The target is the small ubiquitin-related modifier of Erythranthe guttata.

Target sequence: MSTSGEEENQKPIAQPGYVNIKVNSQDGKQVFFRINRNTPLKKLMCAYRAKESLDNSIVFLFNGGRIRETHTPDKLEMKDGDEIDAMSNQIGGATSTDHA

Starting nanobody, numbered sequentially along its chain: QVQLQESGGGSVQAGGSLKLSCAASGRSLSGYIWGWFRQAPGQDREFVATIDWYGRTYYADSVKGRFTISRDNAKNTGYLQMNSLKPEDTAVYYCAAEWDRDSDGITPLTYWGQGTQVTVSS

Here is the predicted structure of the unmutated complex.
Amino acid sequence: MSTSGEEENQKPIAQPGYVNIKVNSQDGKQVFFRINRNTPLKKLMCAYRAKESLDNSIVFLFNGGRIRETHTPDKLEMKDGDEIDAMSNQIGGATSTDHA
Amino acid sequence: QVQLQESGGGSVQAGGSLKLSCAASGRSLSGYIWGWFRQAPGQDREFVATIDWYGRTYYADSVKGRFTISRDNAKNTGYLQMNSLKPEDTAVYYCAAEWDRDSDGITPLTYWGQGTQVTVSS
Repeated sequence: MSTSGEEENQKPIAQPGYVNIKVNSQDGKQVFFRINRNTPLKKLMCAYRAKESLDNSIVFLFNGGRIRETHTPDKLEMKDGDEIDAMSNQIGGATSTDHA
Repeated sequence: QVQLQESGGGSVQAGGSLKLSCAASGRSLSGYIWGWFRQAPGQDREFVATIDWYGRTYYADSVKGRFTISRDNAKNTGYLQMNSLKPEDTAVYYCAAEWDRDSDGITPLTYWGQGTQVTVSS
């Protein structure tokens, strides 16, 4: 009897641990990070806010969805060159908060 | 205080090759990440490739198999070998670098060169 349902249970160490991410700032600047695929995106959000001297009103979007602080690049299946948008919570067209 | 200067840009026909260099001064970059980025007219700057302190390389999908990033710590220089060039590769190419903050899990790229033009004719 094969145990094919468990062939992916082992996680090899050979996988590269990083991804290169661009954050598109609200003011038109781009900020580039290299981040470990297992690092919570809270670290990226904190680093971005500190660099830009911003308050907590900034939301972060990936593929049109809000990023949660506990998400990781690996969970979101981010690839090298992927983009995050950093936007004010009151941006035009996106201030209709029908989620929530 | 790190300063980066790109060279090796120019014009080539589609299918041709170029090798870009990025000379660093101010300090040794042996513990740094090196990166190459590009910006076509009217576009945002985009990721092309990085190489970390261990020598691991990462590439944008659009250049995999055609471009090779490398580094020479003794010469304090990063390189981008570009083969099988296409008109879509036309852009200003920028090198970037940053001290590898592996223990933090995140490294912002803060040192940038002034850019070198690459033009690929059909």

All structures and binding effects described here are computed predictions, not laboratory measurements.

Q: The first trial makes two changes in the binder's CDR3 loop, I106N and L109F. I106 nestles among target F33, I35, K43 and L44, while L109 lies against target F32 and pairs with its backbone. What happens?

A: The result is a large predicted loss, and the starting design remains the parent sequence. No reliable bound structure emerges. Polar asparagine probably suits that greasy patch poorly, though L109F may share the blame.

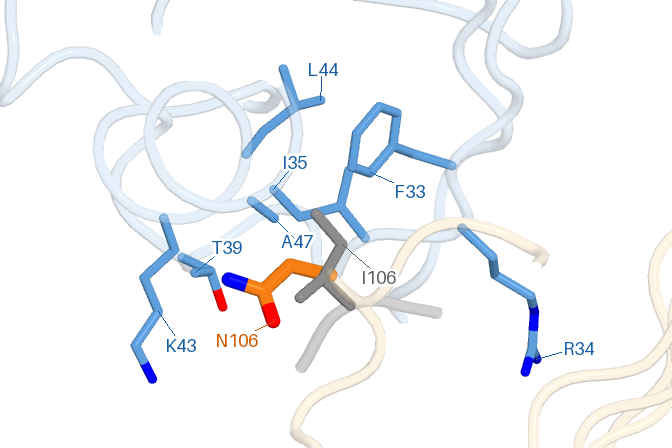
I106N near target F33, I35, K43 and L44, with the old side chain gray, the new one orange and target residues blue. Throughout, dashed lines are the polar contacts of just the one model drawn; the text goes by what most predictions agree on, which may be fewer bonds.

Q: Binder P108, also in CDR3, rests on target F33. What does P108I do?

A: The modelled interface improves, and P108I enters the parent sequence. Isoleucine keeps the F33 contact and reaches K51 on the target's helix, suggesting that a longer hydrophobic side chain covers this surface better. Among other shifts, binder D52 and D104 gain salt bridges to target R34 and K43, respectively.

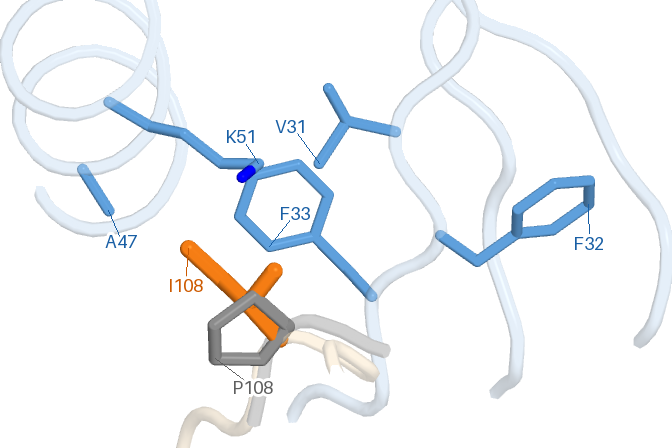
P108I beside target F33, A47 and K51.

Q: Binder T107 and L109 form backbone hydrogen bonds with target R34 and F32, respectively, and L109 also leans on F32. How do T107V and L109F fare together?

A: This variant is predicted to bind worse and is dropped. The backbone bonds survive, but F109 lacks leucine's packing against F32. An aromatic ring may fit awkwardly here, although the trial cannot separate that from the loss of threonine's hydroxyl.

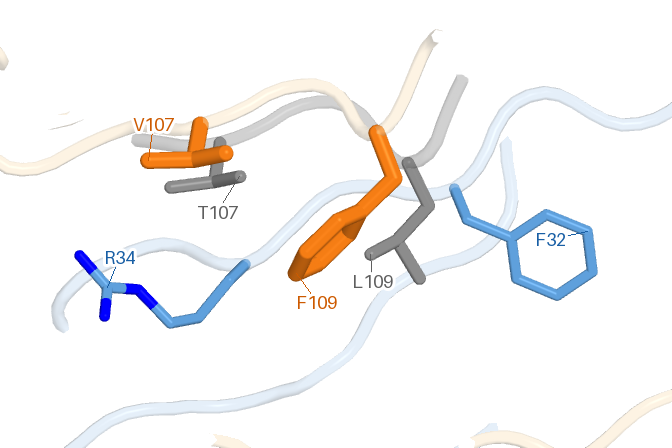
T107V and L109F with target F32 and R34.

Q: In CDR3, D100 makes a salt bridge with target R34, and I108 touches target F33 and K51. What follows from D100L plus I108G?

A: The design is expected to be a much weaker binder, so the parent sequence stands. Its placement on the target is uncertain. Leucine cannot pair with arginine's charge, and glycine has no side chain to cover F33, so either change could be responsible.

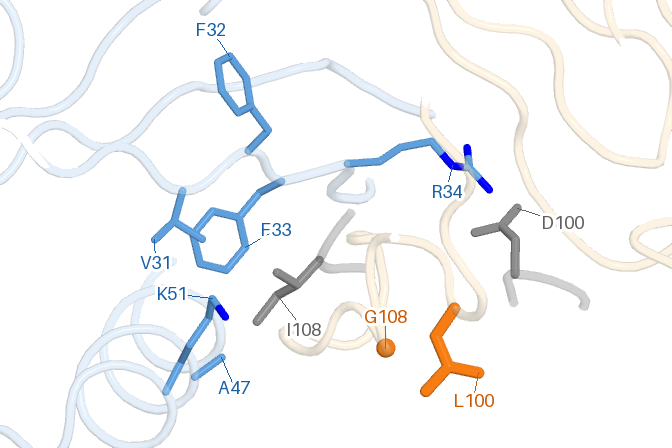
D100L and I108G, overlaid on the earlier design's pose, near target F33, R34 and K51.

Q: Over in CDR2, Y58 contacts target Y18 and D80, while Y59 only grazes D80. What if Y58F and Y59F remove both hydroxyls?

A: The modelled interface deteriorates, and neither change is kept. F58 sits against target P16 and Y18, and F59 makes no lasting contact. Binder T50 also loses its hydrogen bond to target N20, so the cost may come from disturbing neighboring residues.

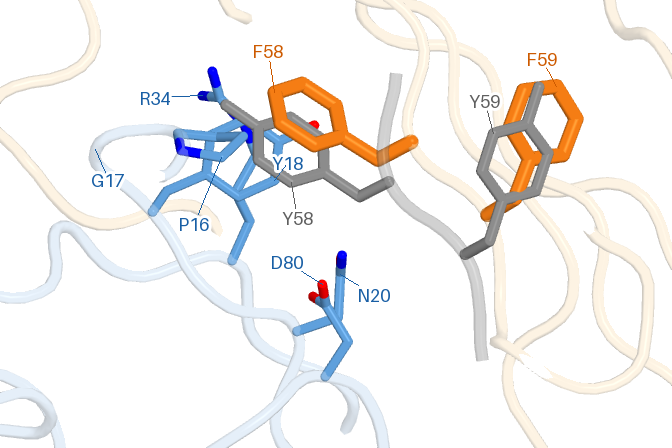
Y58F and Y59F with target P16, Y18 and D80.

Q: W34 in the binder's CDR1 has no steady contact with the target. Binder D104 holds target K43 through a salt bridge and a backbone hydrogen bond. What comes of W34I with D104E?

A: The pair brings a predicted gain and joins the parent sequence. E104 keeps both interactions with K43, and I34 stays out of the interface. The contacts do not explain the improvement, and neither change can claim it alone.

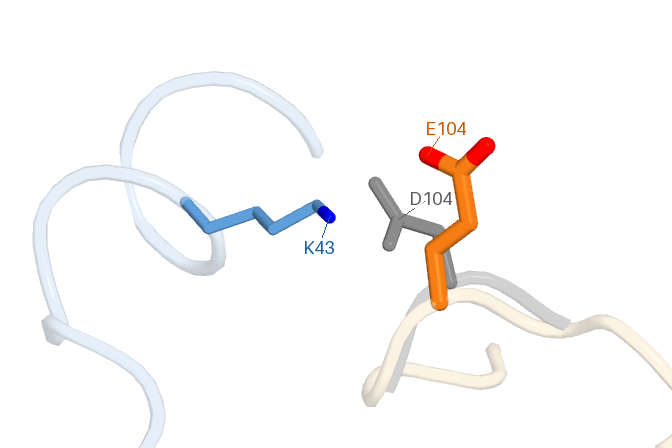
D104E next to target K43.

Q: This trial combines I33V, Y54G and I106V. Binder I33, in CDR1, rests against target R34, binder Y54 has no regular partner, and I106 meets target F33, I35, K43 and L44. What does shrinking all three do?

A: The design is expected to be a stronger binder and becomes the parent sequence. V33 still touches R34, V106 keeps all but L44, and binder I108 now reaches target A47. Binder R56 moves away from the like-charged R34, though D52 loses its salt bridge there. Smaller side chains may let the loops settle more comfortably, but no single change can be credited.

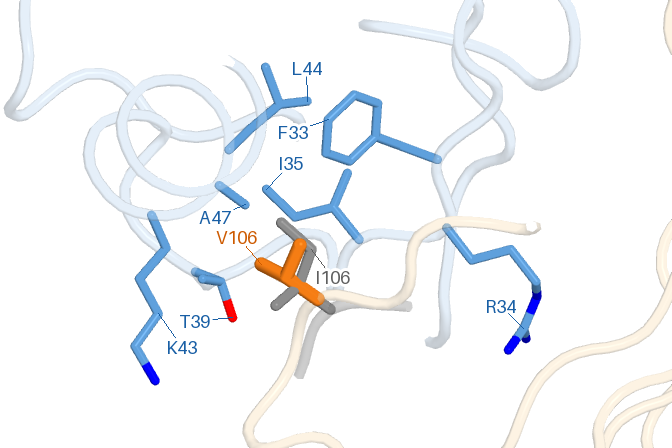
I106V among target F33, I35, K43 and L44.

Q: Binder R56, in CDR2, merely brushes target G17, whereas V106 sits on target F33, I35 and K43. How does R56H with V106S turn out?

A: Predicted binding falls sharply, and the pair is discarded. There is no dependable structure to inspect, but serine, like asparagine earlier, puts a polar group at a largely hydrophobic site. That makes V106S the likelier cause.

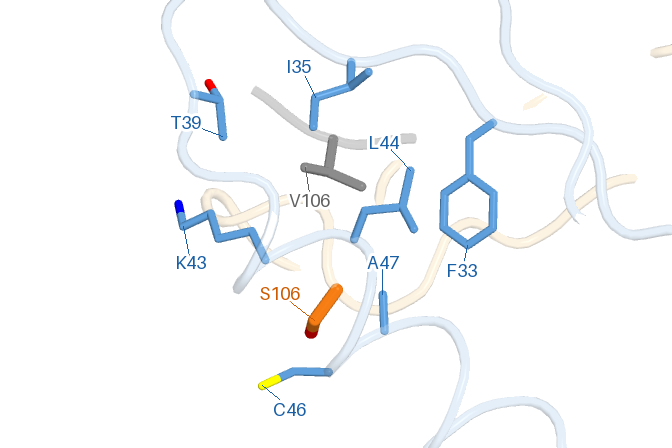
V106S, overlaid on the earlier design's pose, near target F33, I35 and K43.

Q: T50 in CDR2 hydrogen-bonds to target N20, and G105 in CDR3 pairs with the backbone of target N36. What about T50Y and G105E?

A: The modelled interface deteriorates badly, leaving the parent sequence in place. Y50 presses on target N20 and R34 without the hydrogen bond. E105 keeps the backbone pairing, touches target T39 and forms a salt bridge with target K43. Meanwhile, binder V33, D44 and F47 each lose an interaction, so the added bulk may disrupt more than it contributes.

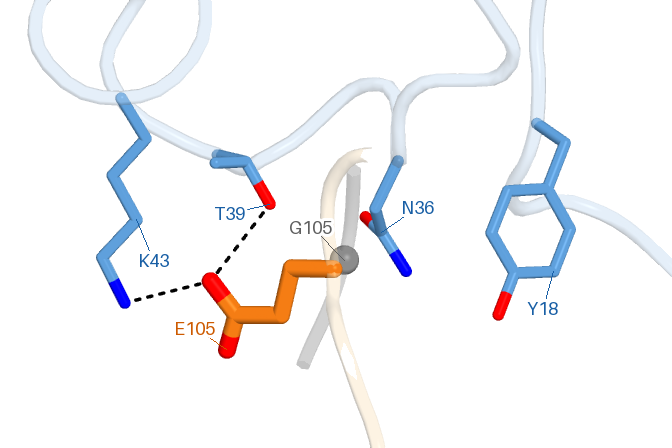
G105E with target N36, T39 and K43.

Q: Binder Y58 now lies against target Y18 and hydrogen-bonds to its backbone. T107 and L109 still pair with target R34 and F32. What is the effect of Y58S, T107V and L109G?

A: The trio is predicted to bind far worse and is set aside. V107 keeps its backbone bond and packs against R34, but S58 and G109 both lose hold of the target. Glycine at 109 plausibly loosens the strand pairing as well as removing leucine's packing, though its share is not isolated.

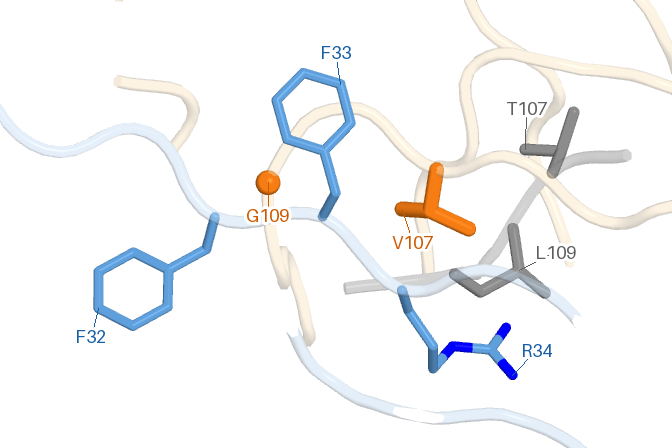
T107V and L109G near target F32, F33 and R34, with the old binder overlaid on the new pose.

Q: With binder Y58 on target Y18, and V106 on target F33, I35 and K43, where do Y58M and V106D lead?

A: They lead to a large predicted loss and are not carried forward. No convincing complex is found. Although K43 offers a positive charge nearby, burying aspartate against F33 and I35 probably costs too much. Methionine's part is unknown.

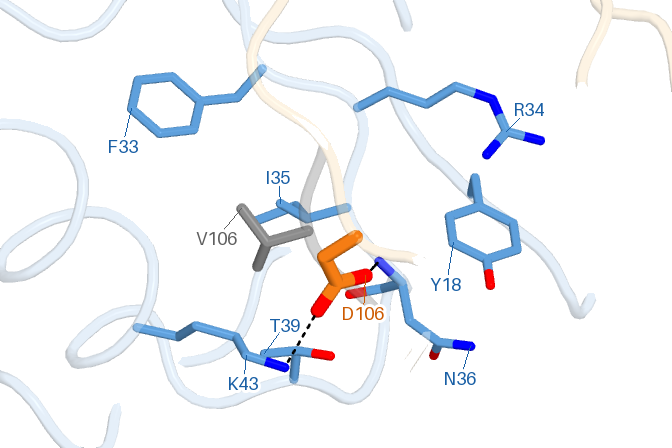
V106D beside target F33, I35 and K43.

Q: Binder T50 has its hydrogen bond to target N20, and nearby D52 only skims target R34. How does the design respond to T50V and D52G?

A: It is expected to be a far weaker binder, and the parent sequence stays. V50 hardly reaches R34, G52 has no stable contact, and the nanobody shifts, bringing its D44 near the like-charged target E83. Valine resembles threonine in shape but lacks the hydroxyl, which points to the N20 bond, although glycine could also loosen CDR2.

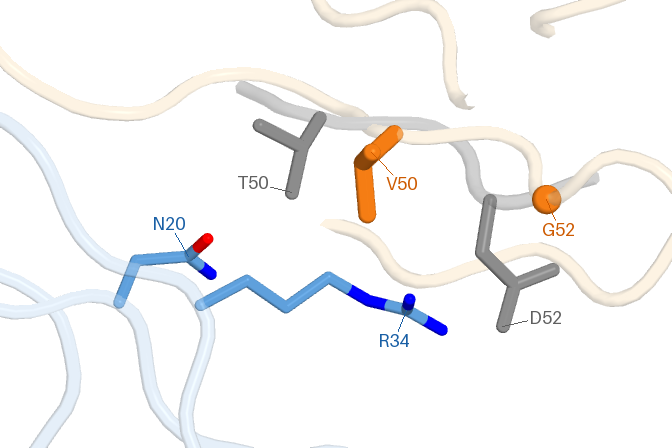
T50V and D52G with target N20 and R34.

Q: Binder V33 rests against target R34. What does V33H do on its own?

A: This change alone causes a large predicted loss and is rejected. No trustworthy pose shows why, but histidine's larger, polar ring may not fit where valine and isoleucine both sit against the arginine.

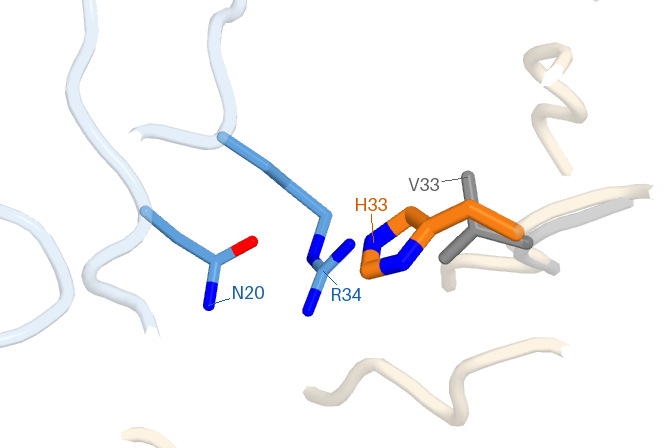
V33H, overlaid on the earlier design's pose, near target N20 and R34.

Q: V33D replaces the same valine with a negative charge, next to the positive target R34. How does that play out?

A: This variant is also predicted to bind much worse, so valine stays. The binding geometry is unresolved. Together with V33H, the result suggests that this position needs nonpolar contact with R34, and that an opposite charge is no substitute.

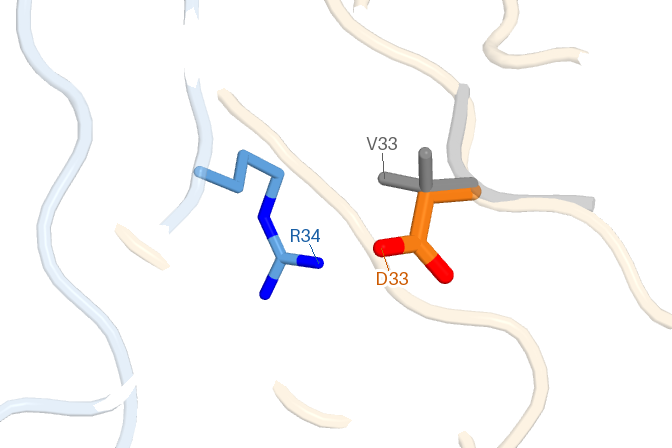
V33D, overlaid on the earlier design's pose, beside target R34.

Q: Back at binder T50, the hydrogen-bond partner of target N20, what happens with T50Q alone?

A: Predicted binding is about the same, and the parent sequence keeps threonine. Q50 preserves the N20 bond and both hydrogen-bonds to and packs against target R34. Those additions may be offset as binder F47 leaves target G81 and binder D44 approaches target E83.

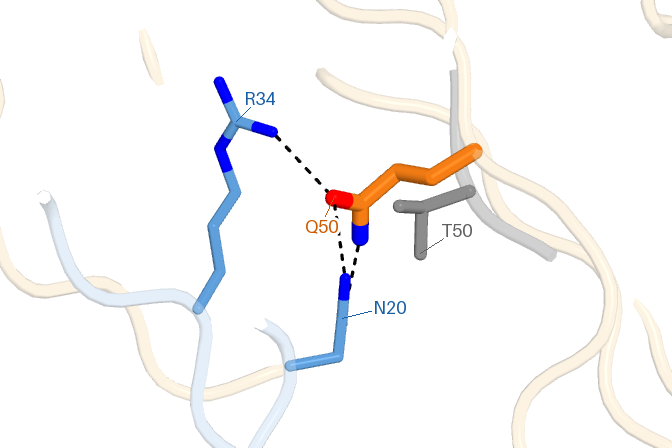
T50Q with target N20 and R34.

Q: Binder T50 bonds to target N20, D52 grazes target R34, and I108 spans target F33, A47 and K51. What do T50Y, D52G and I108G do together?

A: A steep predicted loss follows, and none is adopted. The nanobody cannot be placed with confidence. Each change has appeared in another unfavorable combination, but never alone, so lost packing at 108 and a lost hydrogen bond at 50 both remain plausible causes.

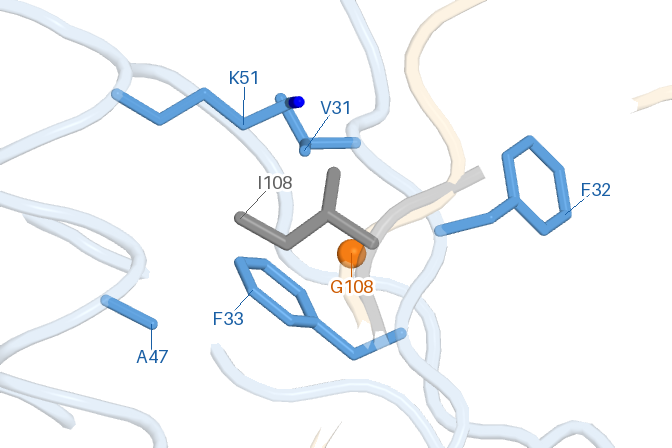
I108G near target F33, A47 and K51.

Q: Binder Y58 contacts target Y18 through packing and a hydrogen bond to its backbone. What is the result of Y58P?

A: Predicted binding is essentially unchanged, and tyrosine is retained. P58 touches target D80 instead, while binder V106 reaches target L44, I108 reaches target V31, and D52 regains its salt bridge to target R34. These contacts may compensate, and the aromatic ring appears dispensable.

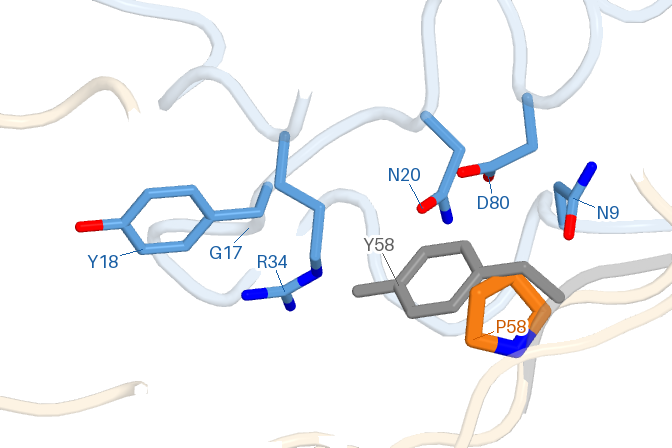
Y58P with target Y18, R34 and D80.

The best design overall comes from the seventh trial. It carries I33V, W34I, Y54G, D104E, I106V and P108I, has a confidently modelled interface, and is predicted to bind far better than the starting nanobody.

Final sequence: QVQLQESGGGSVQAGGSLKLSCAASGRSLSGYVIGWFRQAPGQDREFVATIDWGGRTYYADSVKGRFTISRDNAKNTGYLQMNSLKPEDTAVYYCAAEWDRDSEGVTILTYWGQGTQVTVSS

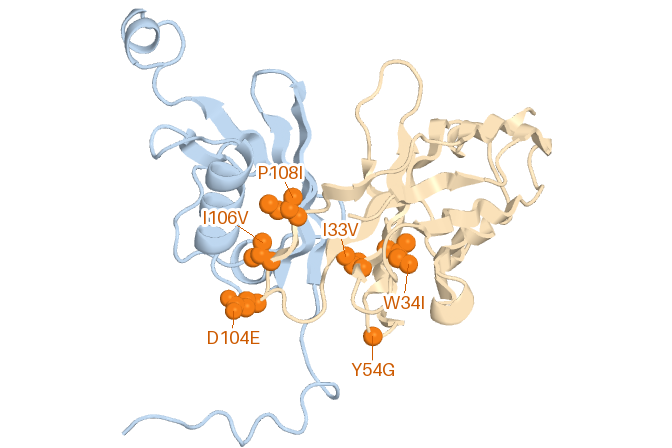
The final complex, with the target pale blue, the binder pale orange and side chains that differ from the start as orange spheres.

For this target, the predictions favor a CDR3 that runs alongside its strand, with binder G105, T107 and L109 pairing with the backbone of target N36, R34 and F32. Aliphatic side chains fill out that arrangement: valine or isoleucine at 106 against target F33 and I35, leucine at 109 against F32, and isoleucine at 108 between F33 and the helix. P108I is the only predicted gain traced to a single change.

Around this core, the favored designs meet target R34 with a small hydrophobic residue at binder position 33 and aspartate at 100. They offer target K43 an acid at 104, and target N20 a hydrogen-bonding threonine or glutamine at 50. Binder position 58 accepts proline as well as tyrosine. The framework also takes part, with F37, R45 and W112 on target F32 and F47 on target N20, D80 and G81, though no trial varies these residues.

The predictions argue most directly against histidine or aspartate at binder position 33. Evidence from combined changes also disfavors polar residues at 106, glycine at 108, glycine or phenylalanine at 109, and tyrosine or valine at 50. Extra contacts alone do not ensure a predicted gain, and the favored designs keep both the backbone pairing and the close hydrophobic fit around it.